The target is a DUF6916 domain-containing protein from Shewanella.

Target sequence: MIDQANNLPIPSYQTFKQLIGKTVNVEDPQGNHLELIIDEIVTGSAHNQNYESFTTRLKDTLPNRVPQGCYTFSHPIIGKQWLFCSAISATQYEIVINREVEL

Starting nanobody, numbered sequentially: EVQLVESGGGLVQPGGSLRLSCTASGMSGTILAMGWYRQAPGNQRELAATIFINGRLNYADSVKGRFTISRDKNTVYLQMNSLKPEDTAVYYCHLYYFKRGLGQFLYWGQGTQVTVSS

Predicted complex (target, then binder):
Amino acid sequence: MIDQANNLPIPSYQTFKQLIGKTVNVEDPQGNHLELIIDEIVTGSAHNQNYESFTTRLKDTLPNRVPQGCYTFSHPIIGKQWLFCSAISATQYEIVINREVEL
Amino acid sequence: EVQLVESGGGLVQPGGSLRLSCTASGMSGTILAMGWYRQAPGNQRELAATIFINGRLNYADSVKGRFTISRDKNTVYLQMNSLKPEDTAVYYCHLYYFKRGLGQFLYWGQGTQVTVSS
């Protein structure tokens, strides 16, 4: 039995920023695991005190291991998070999150 | 824009049943998941049930076997049976959707009150 993202809402932009330079585990739908490095996190134009809009950029040392799709990303700081991930090059990926700030 | 319309909450006695529904509209992307989180007074919002585009279901342990989540297109349903006072909470519809070129978006409904009391 594979756990999905746990009971917590997706963590804040400030929480994700703590991952810069760190490694996250990535689990695909078949249960295979690999690791990606969080390279940078940048805000979009809609980002403000009431709305989070940010892009987490990730990199791999080996090419073409993460086809576009949904994966479980995990690290103690964010727990397990089921997120859509796009490939922007053979070794670079991004996760774009847009959401109203939770009350 | 995107809107979530919840219904089905109310007051029931212990052992009773309620069926929540939530309809998402105003989207031009793909729904990746829908479901409910709940928040009792003084507590953090917690998962109740989620249904994912790939067919997977995720239930909190406290509701397993009593709640059933299902989805028909843009509408998600939560059948709540054998309700207990501990299920009293505001239930928030949750929408996780993807729009090509813009990324993923997460929305909450306004919440619907469920009260289980004799």

All structures and binding outcomes here are computer predictions, not measurements.

## Design 1

Would the nanobody variant F52->D/F98->R bind more weakly or more strongly than the starting design?

Prediction: More weakly, most likely. Originally, F52 in CDR2 rests against target W82, and F98 in CDR3 against target F84. The variant has no reliable pose, perhaps because charges replace both rings beside aromatic target residues.

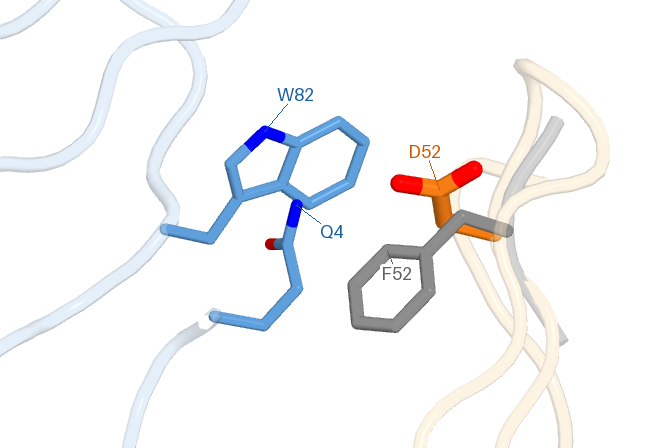
F52->D overlaid on the starting pose near target Q4 and W82, with the old side chain gray, the new one orange and target residues blue. Here and below, any dashes link polar atoms that lie close in one sampled model; some don't hold up in repeat predictions, and the text doesn't count them.

## Design 2

Which binds more strongly, L32->E/F52->V/F98->G or the running best, still the starting design?

Prediction: The running best. Its CDR1 residue L32 lies against target C70, W82 and F84. Adding charge there while shrinking F52 and deleting the F98 side chain plausibly strips hydrophobic cover from this patch, though the variant cannot be placed with confidence.

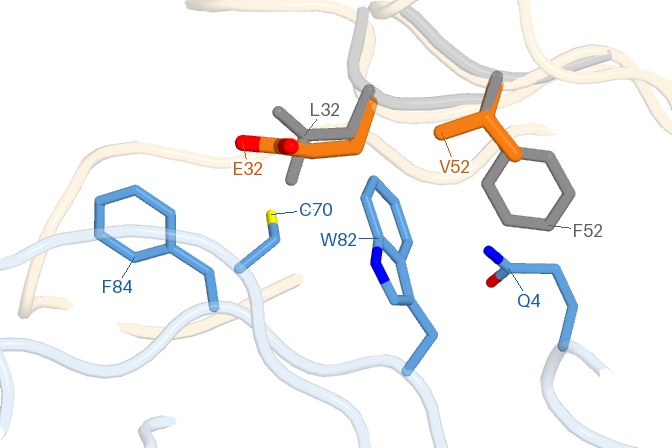
L32->E/F52->V overlaid on the starting pose, with target C70, W82 and F84.

## Design 3

Should N58->L/F98->M go into affinity maturation?

Prediction: No; it seems to undermine binding, and no dependable pose emerges. N58 in CDR2 only grazes target A5, so suspicion falls on position 98, where flexible methionine may poorly replace a ring against target F84.

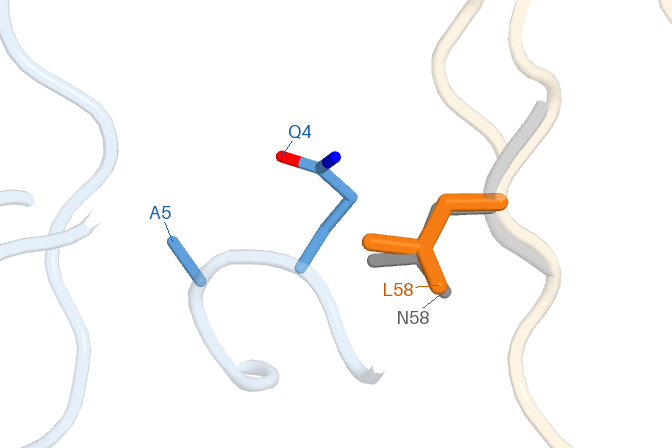
N58->L overlaid on the starting pose, with target Q4 and A5.

## Design 4

Does Y96->T/F105->N show enhanced affinity over the running best?

Prediction: No, expected affinity is diminished. In CDR3, Y96 contacts target W82 and hydrogen-bonds to the backbone of target W82 and F84, while F105 leans on target N98. The smaller replacements probably lack that reach, but their placement is uncertain.

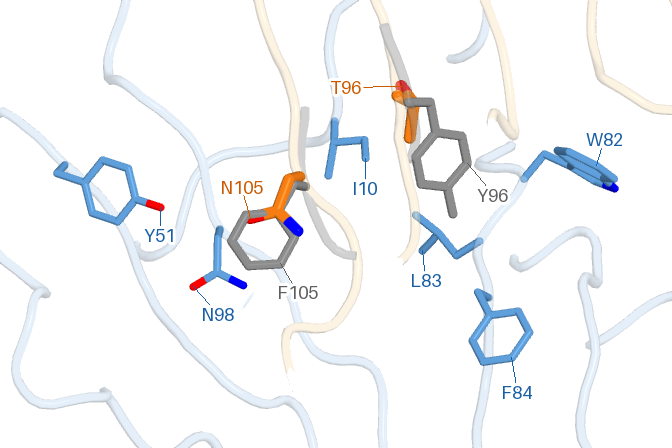
Y96->T/F105->N near target W82, F84 and N98.

## Design 5

What does F52->W/F105->N do to affinity?

Prediction: It reduces modelled affinity. Tryptophan keeps a ring available for target W82, but asparagine again removes the one beside target N98. Without a trustworthy pose, extra bulk at 52 and lost surface at 105 cannot be separated.

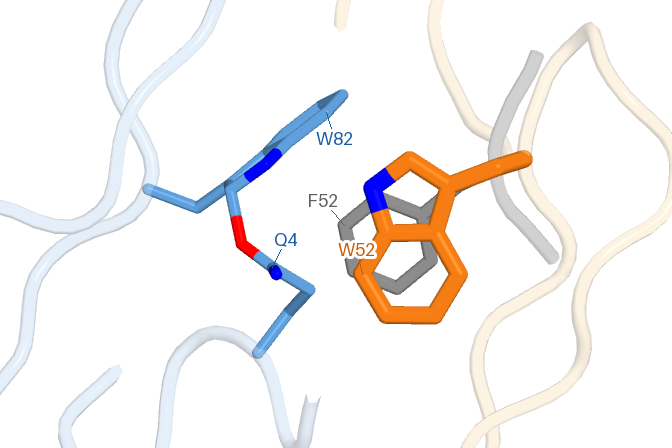
F52->W near target Q4 and W82.

## Design 6

Gain, loss or no change from F52->Y/F105->I?

Prediction: A loss in computed binding. Tyrosine merely adds a hydroxyl to the ring facing target W82, and isoleucine keeps the residue facing target N98 hydrophobic. Even so, the model finds no convincing arrangement, leaving the cause open.

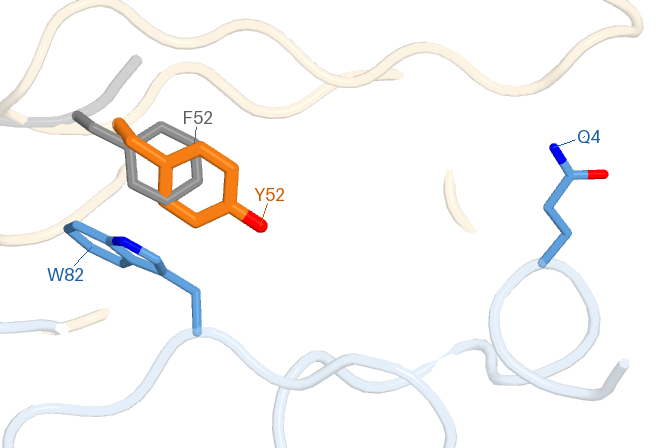
F52->Y near target Q4 and W82.

## Design 7

Would L102->F/G103->P/F105->L bind more weakly or more strongly than the running best?

Prediction: More weakly, most likely. In CDR3, the L102 backbone hydrogen-bonds to target N98, G103 brushes target V96 and N98, and F105 contacts N98 too. Proline restricts backbone shape and might distort this stretch, although no firm pose confirms it.

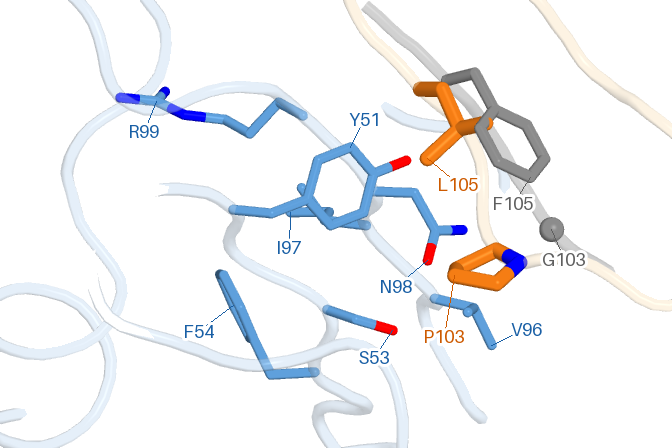
G103->P/F105->L overlaid on the starting pose, with target V96, I97 and N98.

## Design 8

Which binds more strongly, L32->F/L102->G/L106->H or the running best?

Prediction: The running best. Its L106, in CDR3, touches target I10 and R99 and pairs backbone to backbone with target N98. The variant alters that residue, enlarges L32 beside target W82 and probably loosens the loop at 102. Its pose is too uncertain to assign blame.

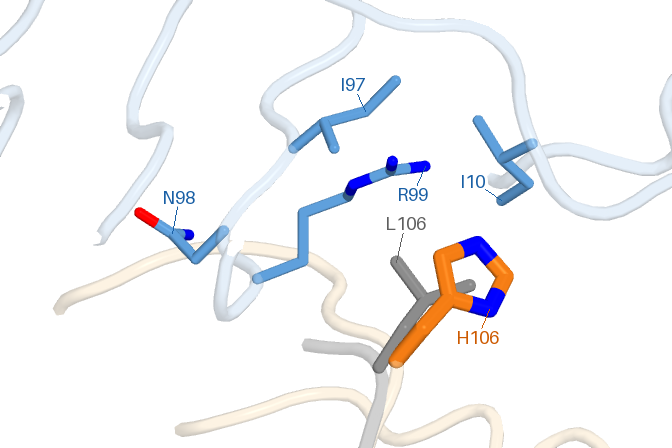
L106->H overlaid on the starting pose, with target I10, N98 and R99.

## Design 9

Should I53->L/R56->K go into affinity maturation?

Prediction: Optional; binding seems unaffected, and the running best stays. In CDR2, I53 only skims target W82, and R56 target I2 and Q4. Neither replacement holds a lasting contact, so these conservative mutations probably have little to lose.

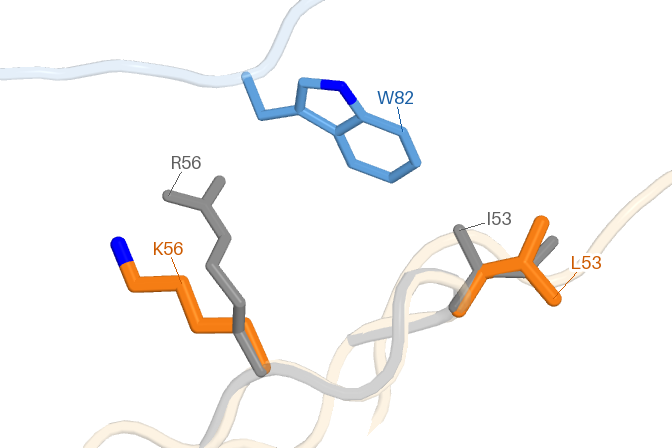
I53->L/R56->K near target W82, with the old binder overlaid on the new pose.

## Design 10

Does F98->R/L106->F show enhanced affinity over the running best?

Prediction: No, expected affinity is diminished, and the pose is unresolved. Arginine again replaces the ring against target F84, which could mask any effect of phenylalanine beside target I10 and R99.

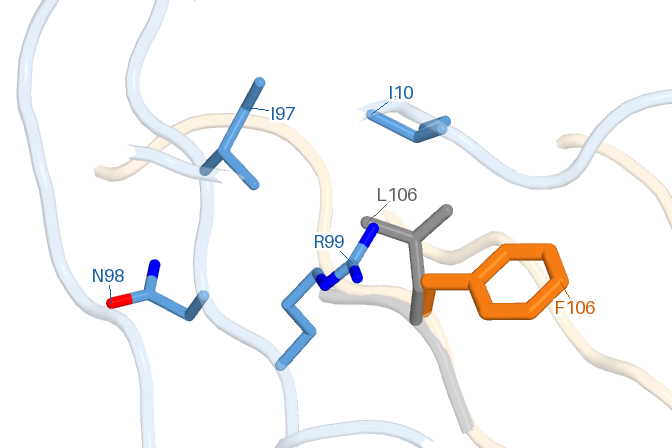
L106->F overlaid on the starting pose, with target I10, N98 and R99.

## Design 11

What does Y96->H/L106->D do to affinity?

Prediction: It raises modelled affinity greatly, and this design becomes the running best. H96 gives up tyrosine's hydrogen bonds to the target backbone but nestles against target I10, W82 and L83. D106 keeps leucine's contacts with target I10 and R99 and its backbone pairing with N98. Binder L32 loses contact with target W82.

The compact histidine ring may fit this spot better, and aspartate could complement the positive target R99, though no salt bridge appears. Neither mutation can take the credit alone.

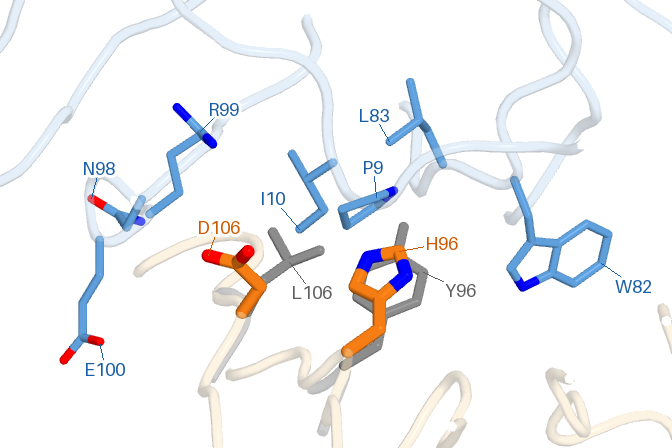
Y96->H/L106->D among target I10, W82, L83, N98 and R99.

## Design 12

Gain, loss or no change from F98->I/L102->N, made on design 11?

Prediction: A large loss in computed binding. I98 still touches target F84, and N102 keeps the backbone hydrogen bond to target N98, but binder Q104 loses a hydrogen bond to the target V96 backbone. These modest differences hardly explain the size of the drop, though an aromatic partner for F84 may matter.

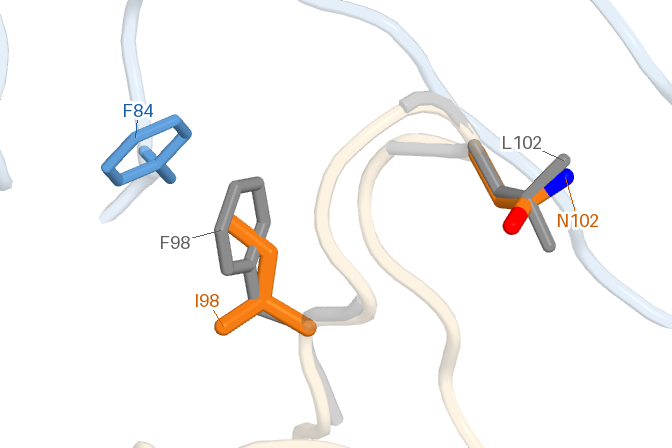
F98->I/L102->N near target F84.

## Design 13

Would N58->H/F105->Q/D106->L bind more weakly or more strongly than the running best?

Prediction: Far more weakly, most likely, with no credible pose. N58 has no stable contact to lose, whereas F105 and D106 both lie along target N98. Restoring leucine while keeping H96 might seem to test the value of D106, but the other mutations, especially polar glutamine at 105, confound the comparison.

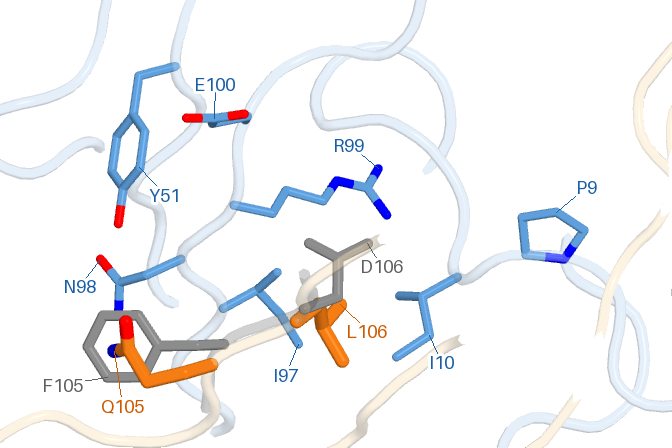
F105->Q/D106->L near target I10, N98 and R99.

## Design 14

Which binds more strongly, L32->Q/F105->L or the running best?

Prediction: The running best, by a wide margin. Its L32 sits against target C70, and its F105 against target N98. Polar glutamine may suit the nonpolar surroundings of C70 poorly, but the variant has no settled pose to show this.

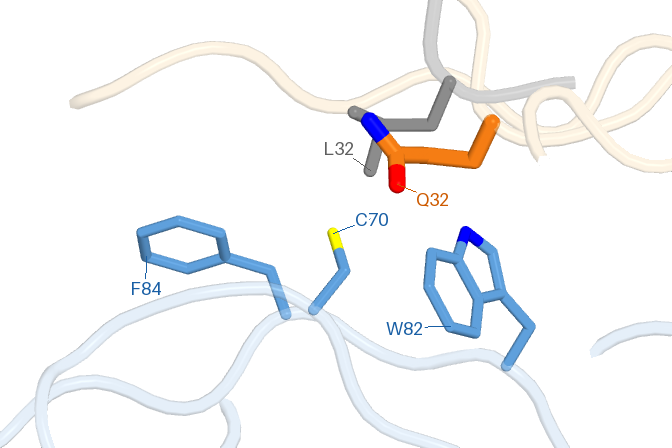
L32->Q near target C70, W82 and F84.

## Design 15

Should Y59->D/L102->I/F105->V go into affinity maturation?

Prediction: No; it seems to undermine binding. Position 59 in CDR2 makes no consistent contact either way, and I102 and V105 retain their contacts with target N98. Binder D106 gains a salt bridge to target R99 but loses its backbone pairing with N98, while binder Q104 loses hydrogen bonds to target V96 and N98.

The beta-branched replacements may shift CDR3 along the target strand, and the salt bridge apparently cannot compensate.

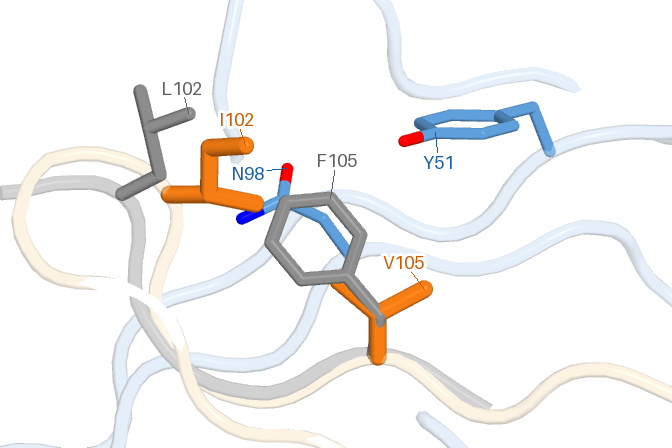
L102->I/F105->V near target Y51 and N98.

## Design 16

Does L32->T/F105->A/D106->S show enhanced affinity over the running best?

Prediction: No, expected affinity is sharply diminished. Side chains shrink at 32 against target C70, at 105 against target N98, and at 106 against target I10 and R99. The combined loss of surface may be why the model cannot place the binder reliably.

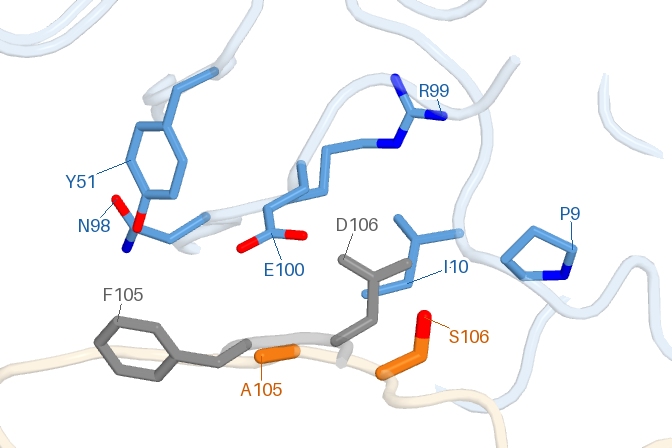
F105->A/D106->S near target I10, N98 and R99.

## Design 17

What does F52->E/F105->L do to affinity?

Prediction: It leaves modelled affinity about the same, so design 11 remains the running best. E52 still lies against target W82, while L105 contacts target R99 instead of N98. Binder L32 and H96 gain hydrogen bonds with target W82, and binder L102 now rests on target N98. These gains may offset the hydrogen bonds lost from binder Q104 to target V96 and N98, and from binder D106 to N98.

Neither phenylalanine is therefore indispensable here. Design 14 shares F105->L, which points to L32->Q as its likelier problem, unless E52 is compensating in this design.

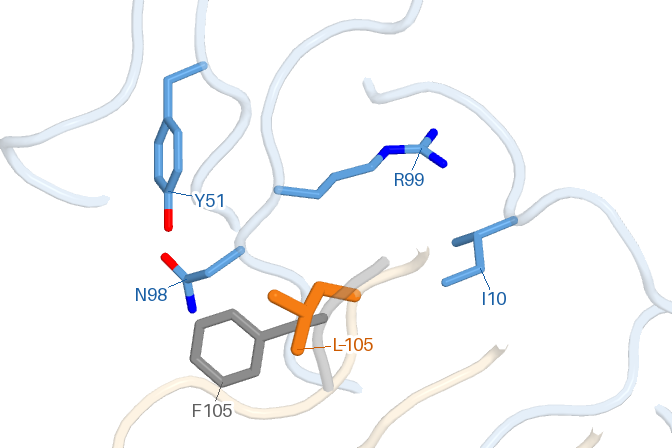
F105->L near target N98 and R99.

## Design 18

Gain, loss or no change from L32->M/N54->F/D106->Y?

Prediction: A gain in computed binding, making this the running best. The pose shifts, and M32 contacts target W82 where leucine touched C70. In CDR2, N54 only grazed target W82, and F54 finds no regular partner.

Y106 keeps the contacts with target I10 and R99, adds P9 and I97, and extends the backbone pairing from N98 to E100. Binder Y107 and W108 also engage target E100, while binder H96 leaves target I10 and L83. Tyrosine's broad ring plausibly bridges the target's loop and strand, though its contribution is not isolated.

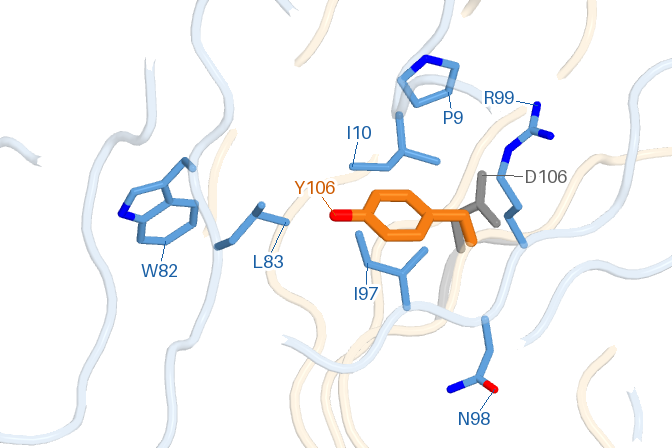
D106->Y among target P9, I10, I97 and R99.

## What the predictions favor

The best design overall is design 18, which carries L32->M/N54->F/Y96->H/L106->Y relative to the start. It is predicted to bind far better than the starting nanobody, with moderate confidence in the modelled interface.

Final sequence: EVQLVESGGGLVQPGGSLRLSCTASGMSGTIMAMGWYRQAPGNQRELAATIFIFGRLNYADSVKGRFTISRDKNTVYLQMNSLKPEDTAVYYCHLHYFKRGLGQFYYWGQGTQVTVSS

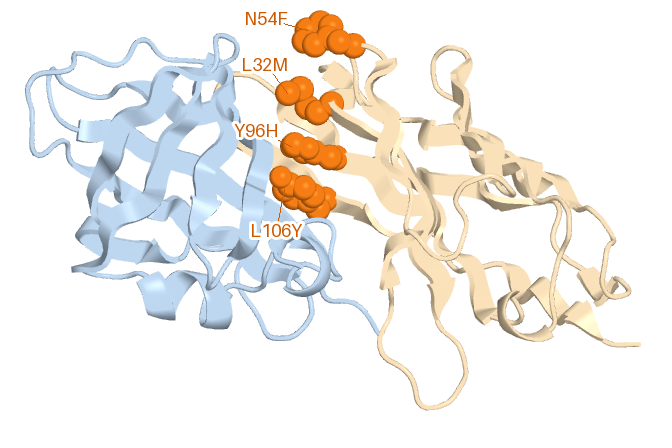
The whole final complex, with the target pale blue, the binder pale orange and side chains that differ from the start as orange spheres.

The predictions favor a CDR3 that runs along the target strand from V96 to E100, held by backbone hydrogen bonds from binder L102, Q104, Y106 and W108. Q104, never mutated, also uses its side chain to bond to the backbone of target F84 and V96. At binder 106, tyrosine reaches target P9, I10, I97 and R99. Aspartate also appears there in an improved design, so a ring is not required. Binder Y37, Q44, H94 and W108 hold the target loop from N7 to P9.

Against target W82 and F84, the predictions favor a flexible hydrophobic residue at binder 32, leucine or methionine, and phenylalanine at 98. Binder F52 and I53 add cover over W82, although 52 tolerates glutamate alongside L105. Histidine at 96 belongs to both improved designs, but its final role is unclear.

The mutations to avoid are polar residues at binder 32, small or polar residues at 105, and replacements of F98 or L102, all of which appear only in designs predicted to bind worse. Because every design combines mutations, these preferences remain inferences about individual positions.